User: The target is the exodeoxyribonuclease 7 small subunit from Alphaproteobacteria: MDTPIEELTFEAALKELEGIVSRLESGDAPLDQAIALYERGDKLRRRCDDRLTAAQARIEAIRTDSEGRAVGTQPFAAG

The starting antibody Fv, numbered sequentially along each chain, is: VH: QVQLVQSGAEVKKPGASVKVSCKGSGYSFFVYIMHWVRQAPGQRLEWIGEIGPFFGETKYNQKFKGRVTLTVDISASTAYMELSSLRSEDTAVYYCARMFPLSLRSEPFDIWGQGTLVTVSS VL: DVVMTQSPLSLPVTPGEPASISCRSSQSLFRGGLGNYLNWYLQKPGQSPQLLIYGASNRFSGVPDRFSGSGSGTDFTLKISRVEAEDVGVYYCMQTRQTPYTFGQGTKVEIK

Model: All structures and binding outcomes here are computed predictions, not measurements.

User: What happens with heavy V to N at position 31 and F to L at position 54?

Model: The starting design has no reliable pose to show what either touches. Predicted affinity is about the same, and the pose stays uncertain, so neither mutation is kept.

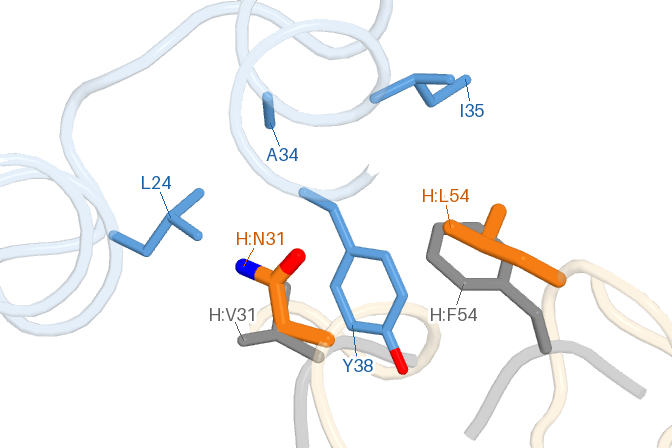
Heavy V to N at 31 and F to L at 54, old side chains gray and new orange, with target L24, A34, I35 and Y38 in blue. The close-ups each come from a single predicted structure, whose polar contacts are dashed; the text goes by what most predictions agree on, which may be fewer bonds.

User: And heavy F to Y at position 55 with light G to I at position 32?

Model: The old contacts are again unknown. This candidate is a far better predicted binder and becomes the best design so far. Heavy Y55 rests against target D42, while light I32 meets target Q56 and I59 and hydrogen-bonds to Q56 through its backbone. Added packing may settle the pose, though neither mutation can take sole credit.

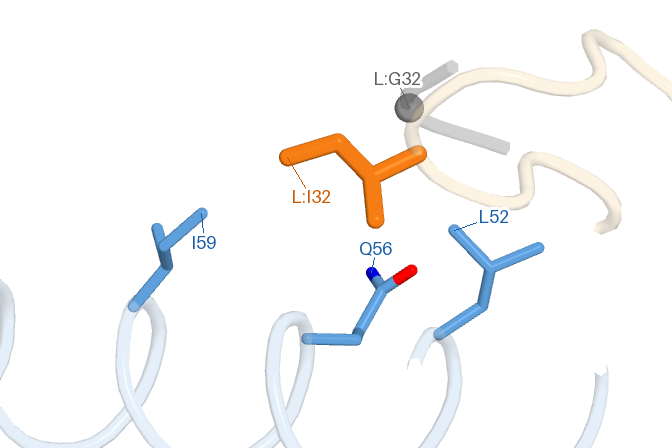
Light G to I at 32, with target L52, Q56 and I59.

User: From there, heavy F to L at position 30 and P to V at position 101?

Model: F30 lies against target A34, I35 and Y38, and P101 against Y38. The pair is predicted to impair binding and is dropped. V101 still meets Y38, but L30 only grazes target L31 and Y38. Lost aromatic packing may outweigh a new salt bridge between heavy R105 and target E18.

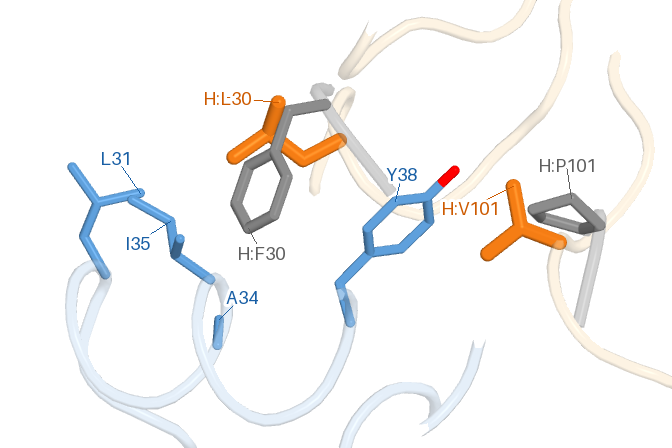
Heavy F to L at 30 and P to V at 101, with target L31, A34, I35 and Y38.

User: What about heavy S to W at position 103 and L to Y at position 104?

Model: S103 brushes target V21, and L104 contacts target L17, R45, C48 and D49. By the model, this candidate is far less likely to bind. No dependable pose remains, perhaps because the larger rings do not fit.

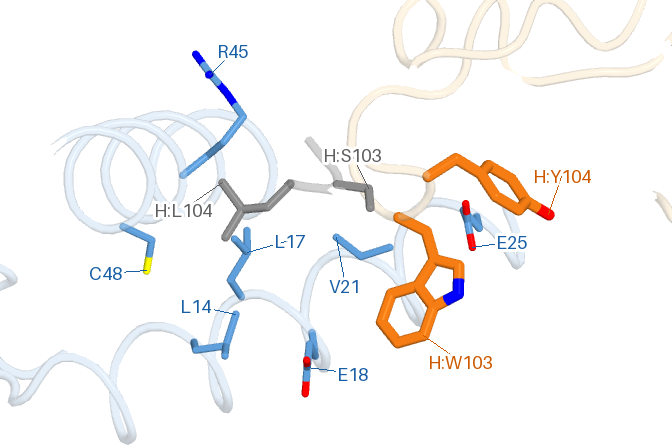
Heavy S to W at 103 and L to Y at 104, overlaid on the earlier pose, with target L17, V21, R45 and C48.

User: Suppose we combine heavy Y to L at position 55, F to E at 100 and L to F at 102 with light R to G at 31?

Model: Heavy Y55 touches target D42; F100 covers target V21, L24 and E25; L102 meets target Y38, G41 and D42. Light R31 forms a salt bridge with target D49 and hydrogen-bonds to its backbone and to T53. Predicted affinity is far lower, with no trustworthy pose. Losing the arginine's bonds could matter, but the effects cannot be separated.

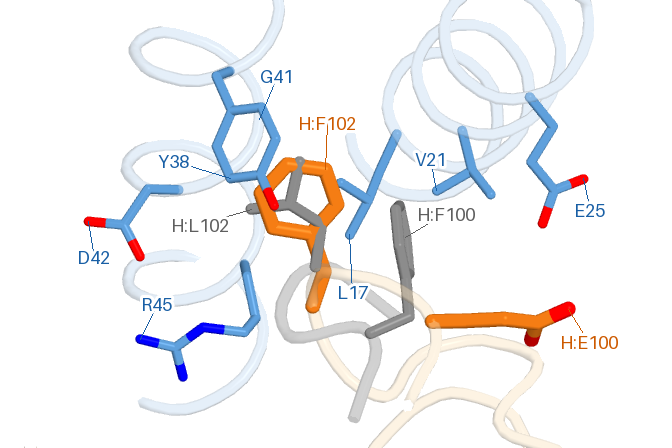
Heavy F to E at 100 and L to F at 102, with target V21, E25, Y38 and D42.

User: And heavy I to D at position 33 alone?

Model: I33 makes no lasting target contact. The mutation is predicted to improve binding and is carried forward. D33 only skims target Y38, and heavy L104 loses target R45, C48 and D49, so the contacts do not explain the gain.

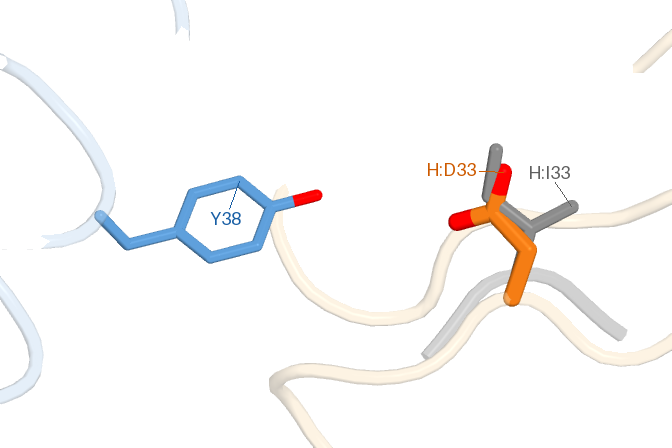
Heavy I to D at 33, with target Y38.

User: What does heavy Y to L at position 55 do by itself?

Model: Y55 sits against target D42. Leucine gives a poorer predicted binder, so tyrosine stays. L55 meets target Y38 instead, and heavy V31 loses its contact with Y38. The shorter side chain probably cannot reach D42.

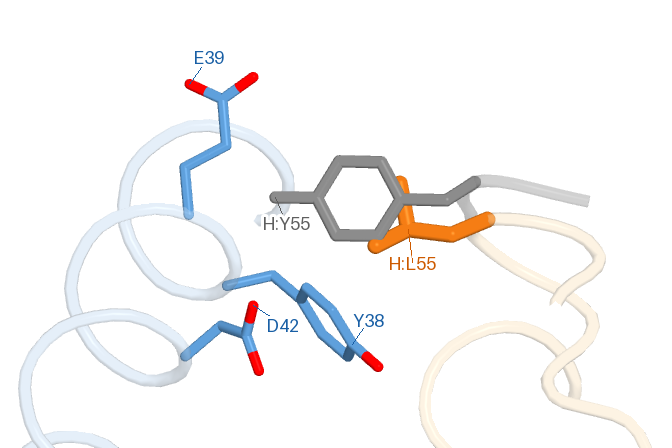
Heavy Y to L at 55, with target Y38, E39 and D42.

User: How about heavy F to K at position 30 and L to F at 102, plus light R to G at 31 and I to V at 32?

Model: Heavy F30 covers target L31, A34 and I35, and L102 covers target Y38, G41 and D42. Light R31 bonds to target D49 and T53, while I32 contacts target A55, Q56 and I59. Together the mutations are predicted to impair binding severely. The pose becomes uncertain, possibly because nonpolar packing and a salt bridge disappear together.

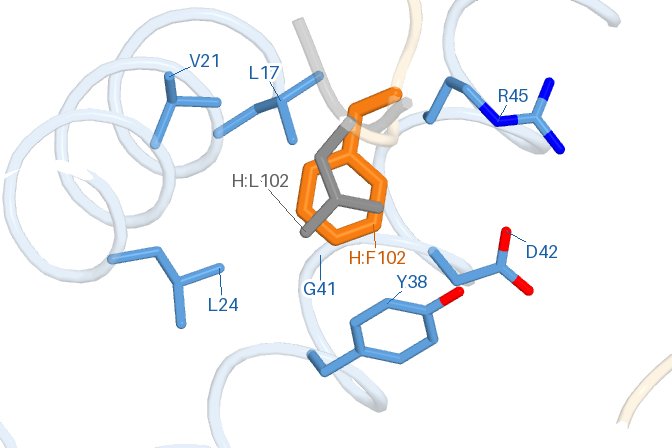
Heavy L to F at 102, with target Y38, G41 and D42.

User: And heavy S to R at position 28 and F to D at 100, with light F to L at 30 and Y to P at 101?

Model: Heavy S28 and light Y101 have no stable target contacts. Heavy F100 covers target V21, L24 and E25, and light F30 grazes target Q56. Predicted affinity is higher, making this the best design so far.

Heavy R28 hydrogen-bonds to the backbone of target A29 and leans on A34, while the mutated light positions stay peripheral. Heavy F30, V31 and Y32 gain target Y38, L24 and E25 respectively, though some other packing is lost. These gains may offset placing heavy D100 against the like-charged target E25, but no mutation is isolated.

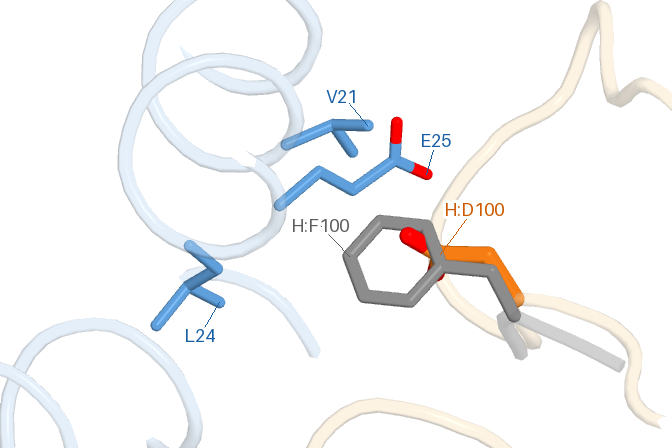
Heavy F to D at 100, with target V21, L24 and E25.

User: What of heavy D to L at position 33 and L to Y at position 102?

Model: D33 skims target Y38, and L102 meets target Y38, G41 and D42. This is a much poorer predicted binder. L33 makes no steady contact. Y102 adds target L17, I20, R45 and a hydrogen bond to Y38's backbone, but leaves D42. Heavy R28 shifts from target A29 and A34 to L24, and heavy F30 loses target I35, so the larger ring may be displacing a neighboring loop.

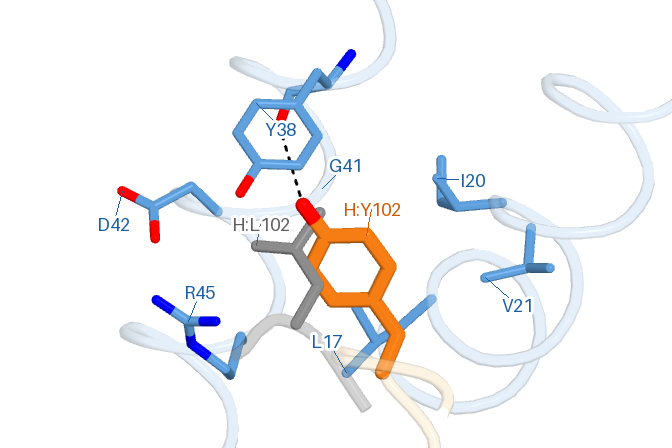
Heavy L to Y at 102, with target L17, I20, Y38, G41 and R45.

User: And light I to V at position 32?

Model: I32 contacts target Q56 and I59, with its backbone bonded to Q56. Predicted affinity is essentially unchanged, and isoleucine stays. Valine preserves these interactions, suggesting that a smaller branched, nonpolar side chain suffices.

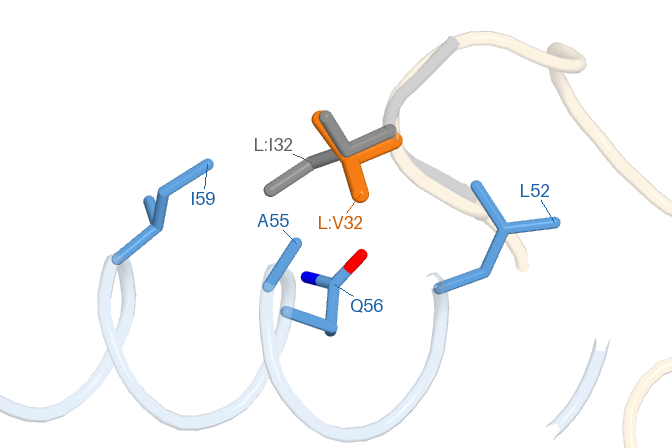
Light I to V at 32, with target Q56 and I59.

User: How does heavy F to L at position 30 fare with light R to H at position 97?

Model: F30 covers target A34, I35 and Y38, while R97 just reaches target Q56. The model finds binding much less likely and gives no reliable pose. Both candidates with heavy L30 suffer, hinting that the ring matters, though each carries another mutation.

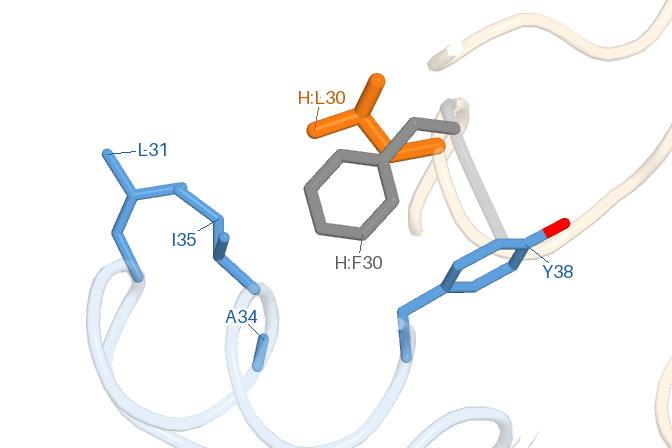
Heavy F to L at 30, overlaid on the earlier pose, with target L31, A34, I35 and Y38.

User: What about light I to H at position 32?

Model: I32 rests on target Q56 and I59 and bonds to Q56. With histidine, predicted affinity is far lower. H32 only brushes target L52 and Q56, losing I59 and the backbone hydrogen bond. Its flat, polar ring probably fits this patch poorly.

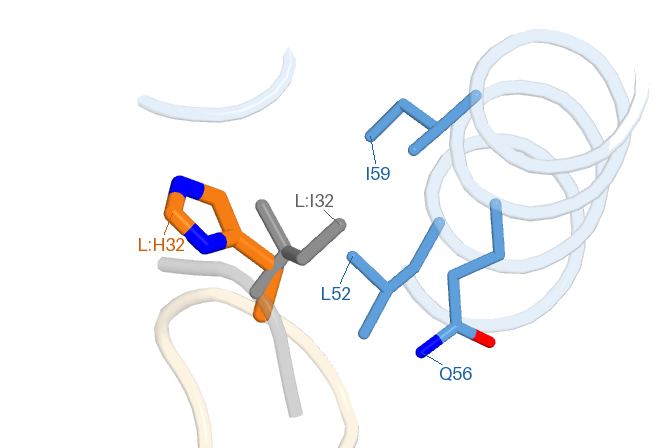
Light I to H at 32, with target L52, Q56 and I59.

User: And heavy Y to V at position 55?

Model: Y55 now spans target Y38 and D42. The mutation is predicted to impair binding. V55 seems too short to hold any contact, and heavy F30 loses target I35, although heavy L104 regains target R45.

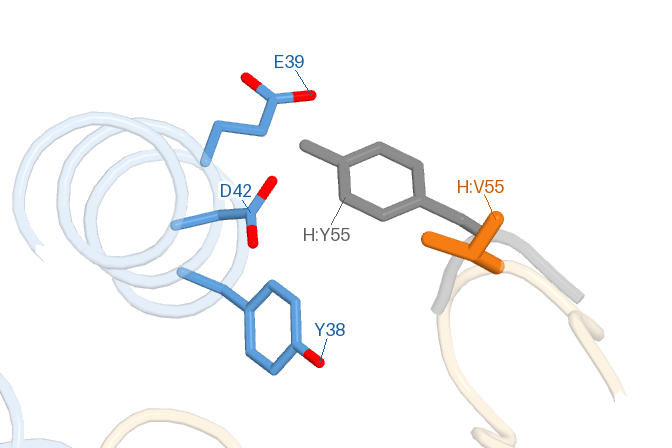
Heavy Y to V at 55, with target Y38, E39 and D42.

User: What about heavy D to V at position 33 with light I to T at position 32?

Model: D33 grazes target Y38, and I32 holds target Q56 and I59. This candidate is far less likely to bind, by the model. V33 has no steady contact, and T32 hydrogen-bonds to Q56 but loses the packing. Heavy-chain contacts with target V21 and E25 also go. Threonine resembles the tolerated light V32 in shape, so polarity may be the problem, though the heavy mutation could contribute.

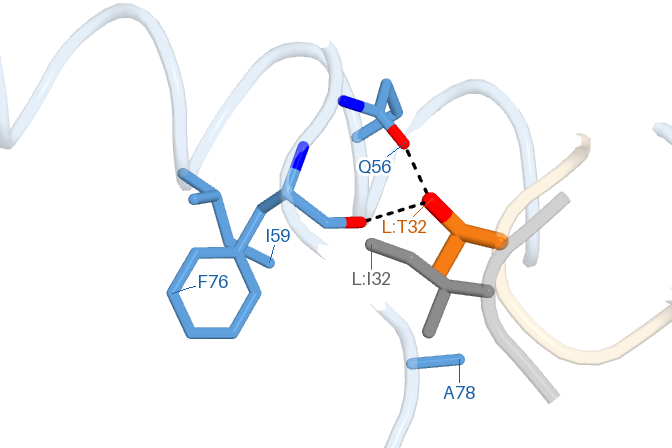
Light I to T at 32, with target Q56 and I59.

User: Which design is best overall, and what does this target want?

Model: The best carries heavy R28, D33, Y55 and D100 with light L30, I32 and P101, and is a far better predicted binder than the start: VH: QVQLVQSGAEVKKPGASVKVSCKGSGYRFFVYDMHWVRQAPGQRLEWIGEIGPFYGETKYNQKFKGRVTLTVDISASTAYMELSSLRSEDTAVYYCARMDPLSLRSEPFDIWGQGTLVTVSS VL: DVVMTQSPLSLPVTPGEPASISCRSSQSLLRIGLGNYLNWYLQKPGQSPQLLIYGASNRFSGVPDRFSGSGSGTDFTLKISRVEAEDVGVYYCMQTRQTPPTFGQGTKVEIK

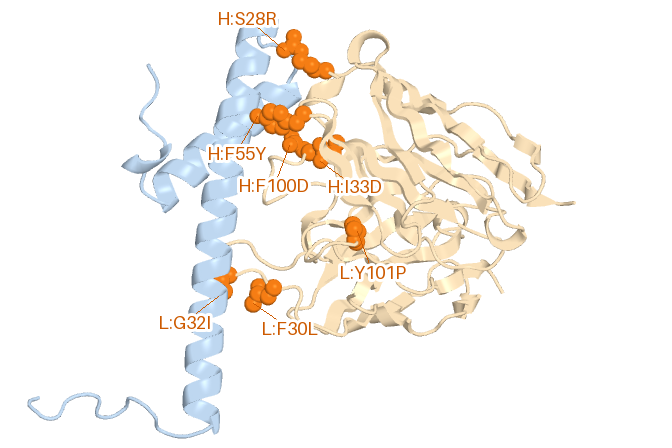
The final complex, target pale blue and binder pale orange, with side chains that differ from the start as orange spheres.

The predictions favor aromatic rings at heavy 30, 54 and 55, along the target helix from A34 to D42, and leucines at heavy 102 and 104, against target G41 and L17. Light 32 suits a branched, nonpolar side chain against target Q56 and I59. Arginines supply polar links: light R31 to target D49 and T53, heavy R105 to target E18, and heavy R28 to the backbone of target A29. Aspartate is preferred to isoleucine at heavy 33, for unclear reasons.

They argue against shorter aliphatic residues at heavy 55 and histidine at light 32. Less certainly, since the mutations come in groups, they disfavor threonine at light 32, bulky rings at heavy 102 to 104, and replacing heavy F30 or light R31.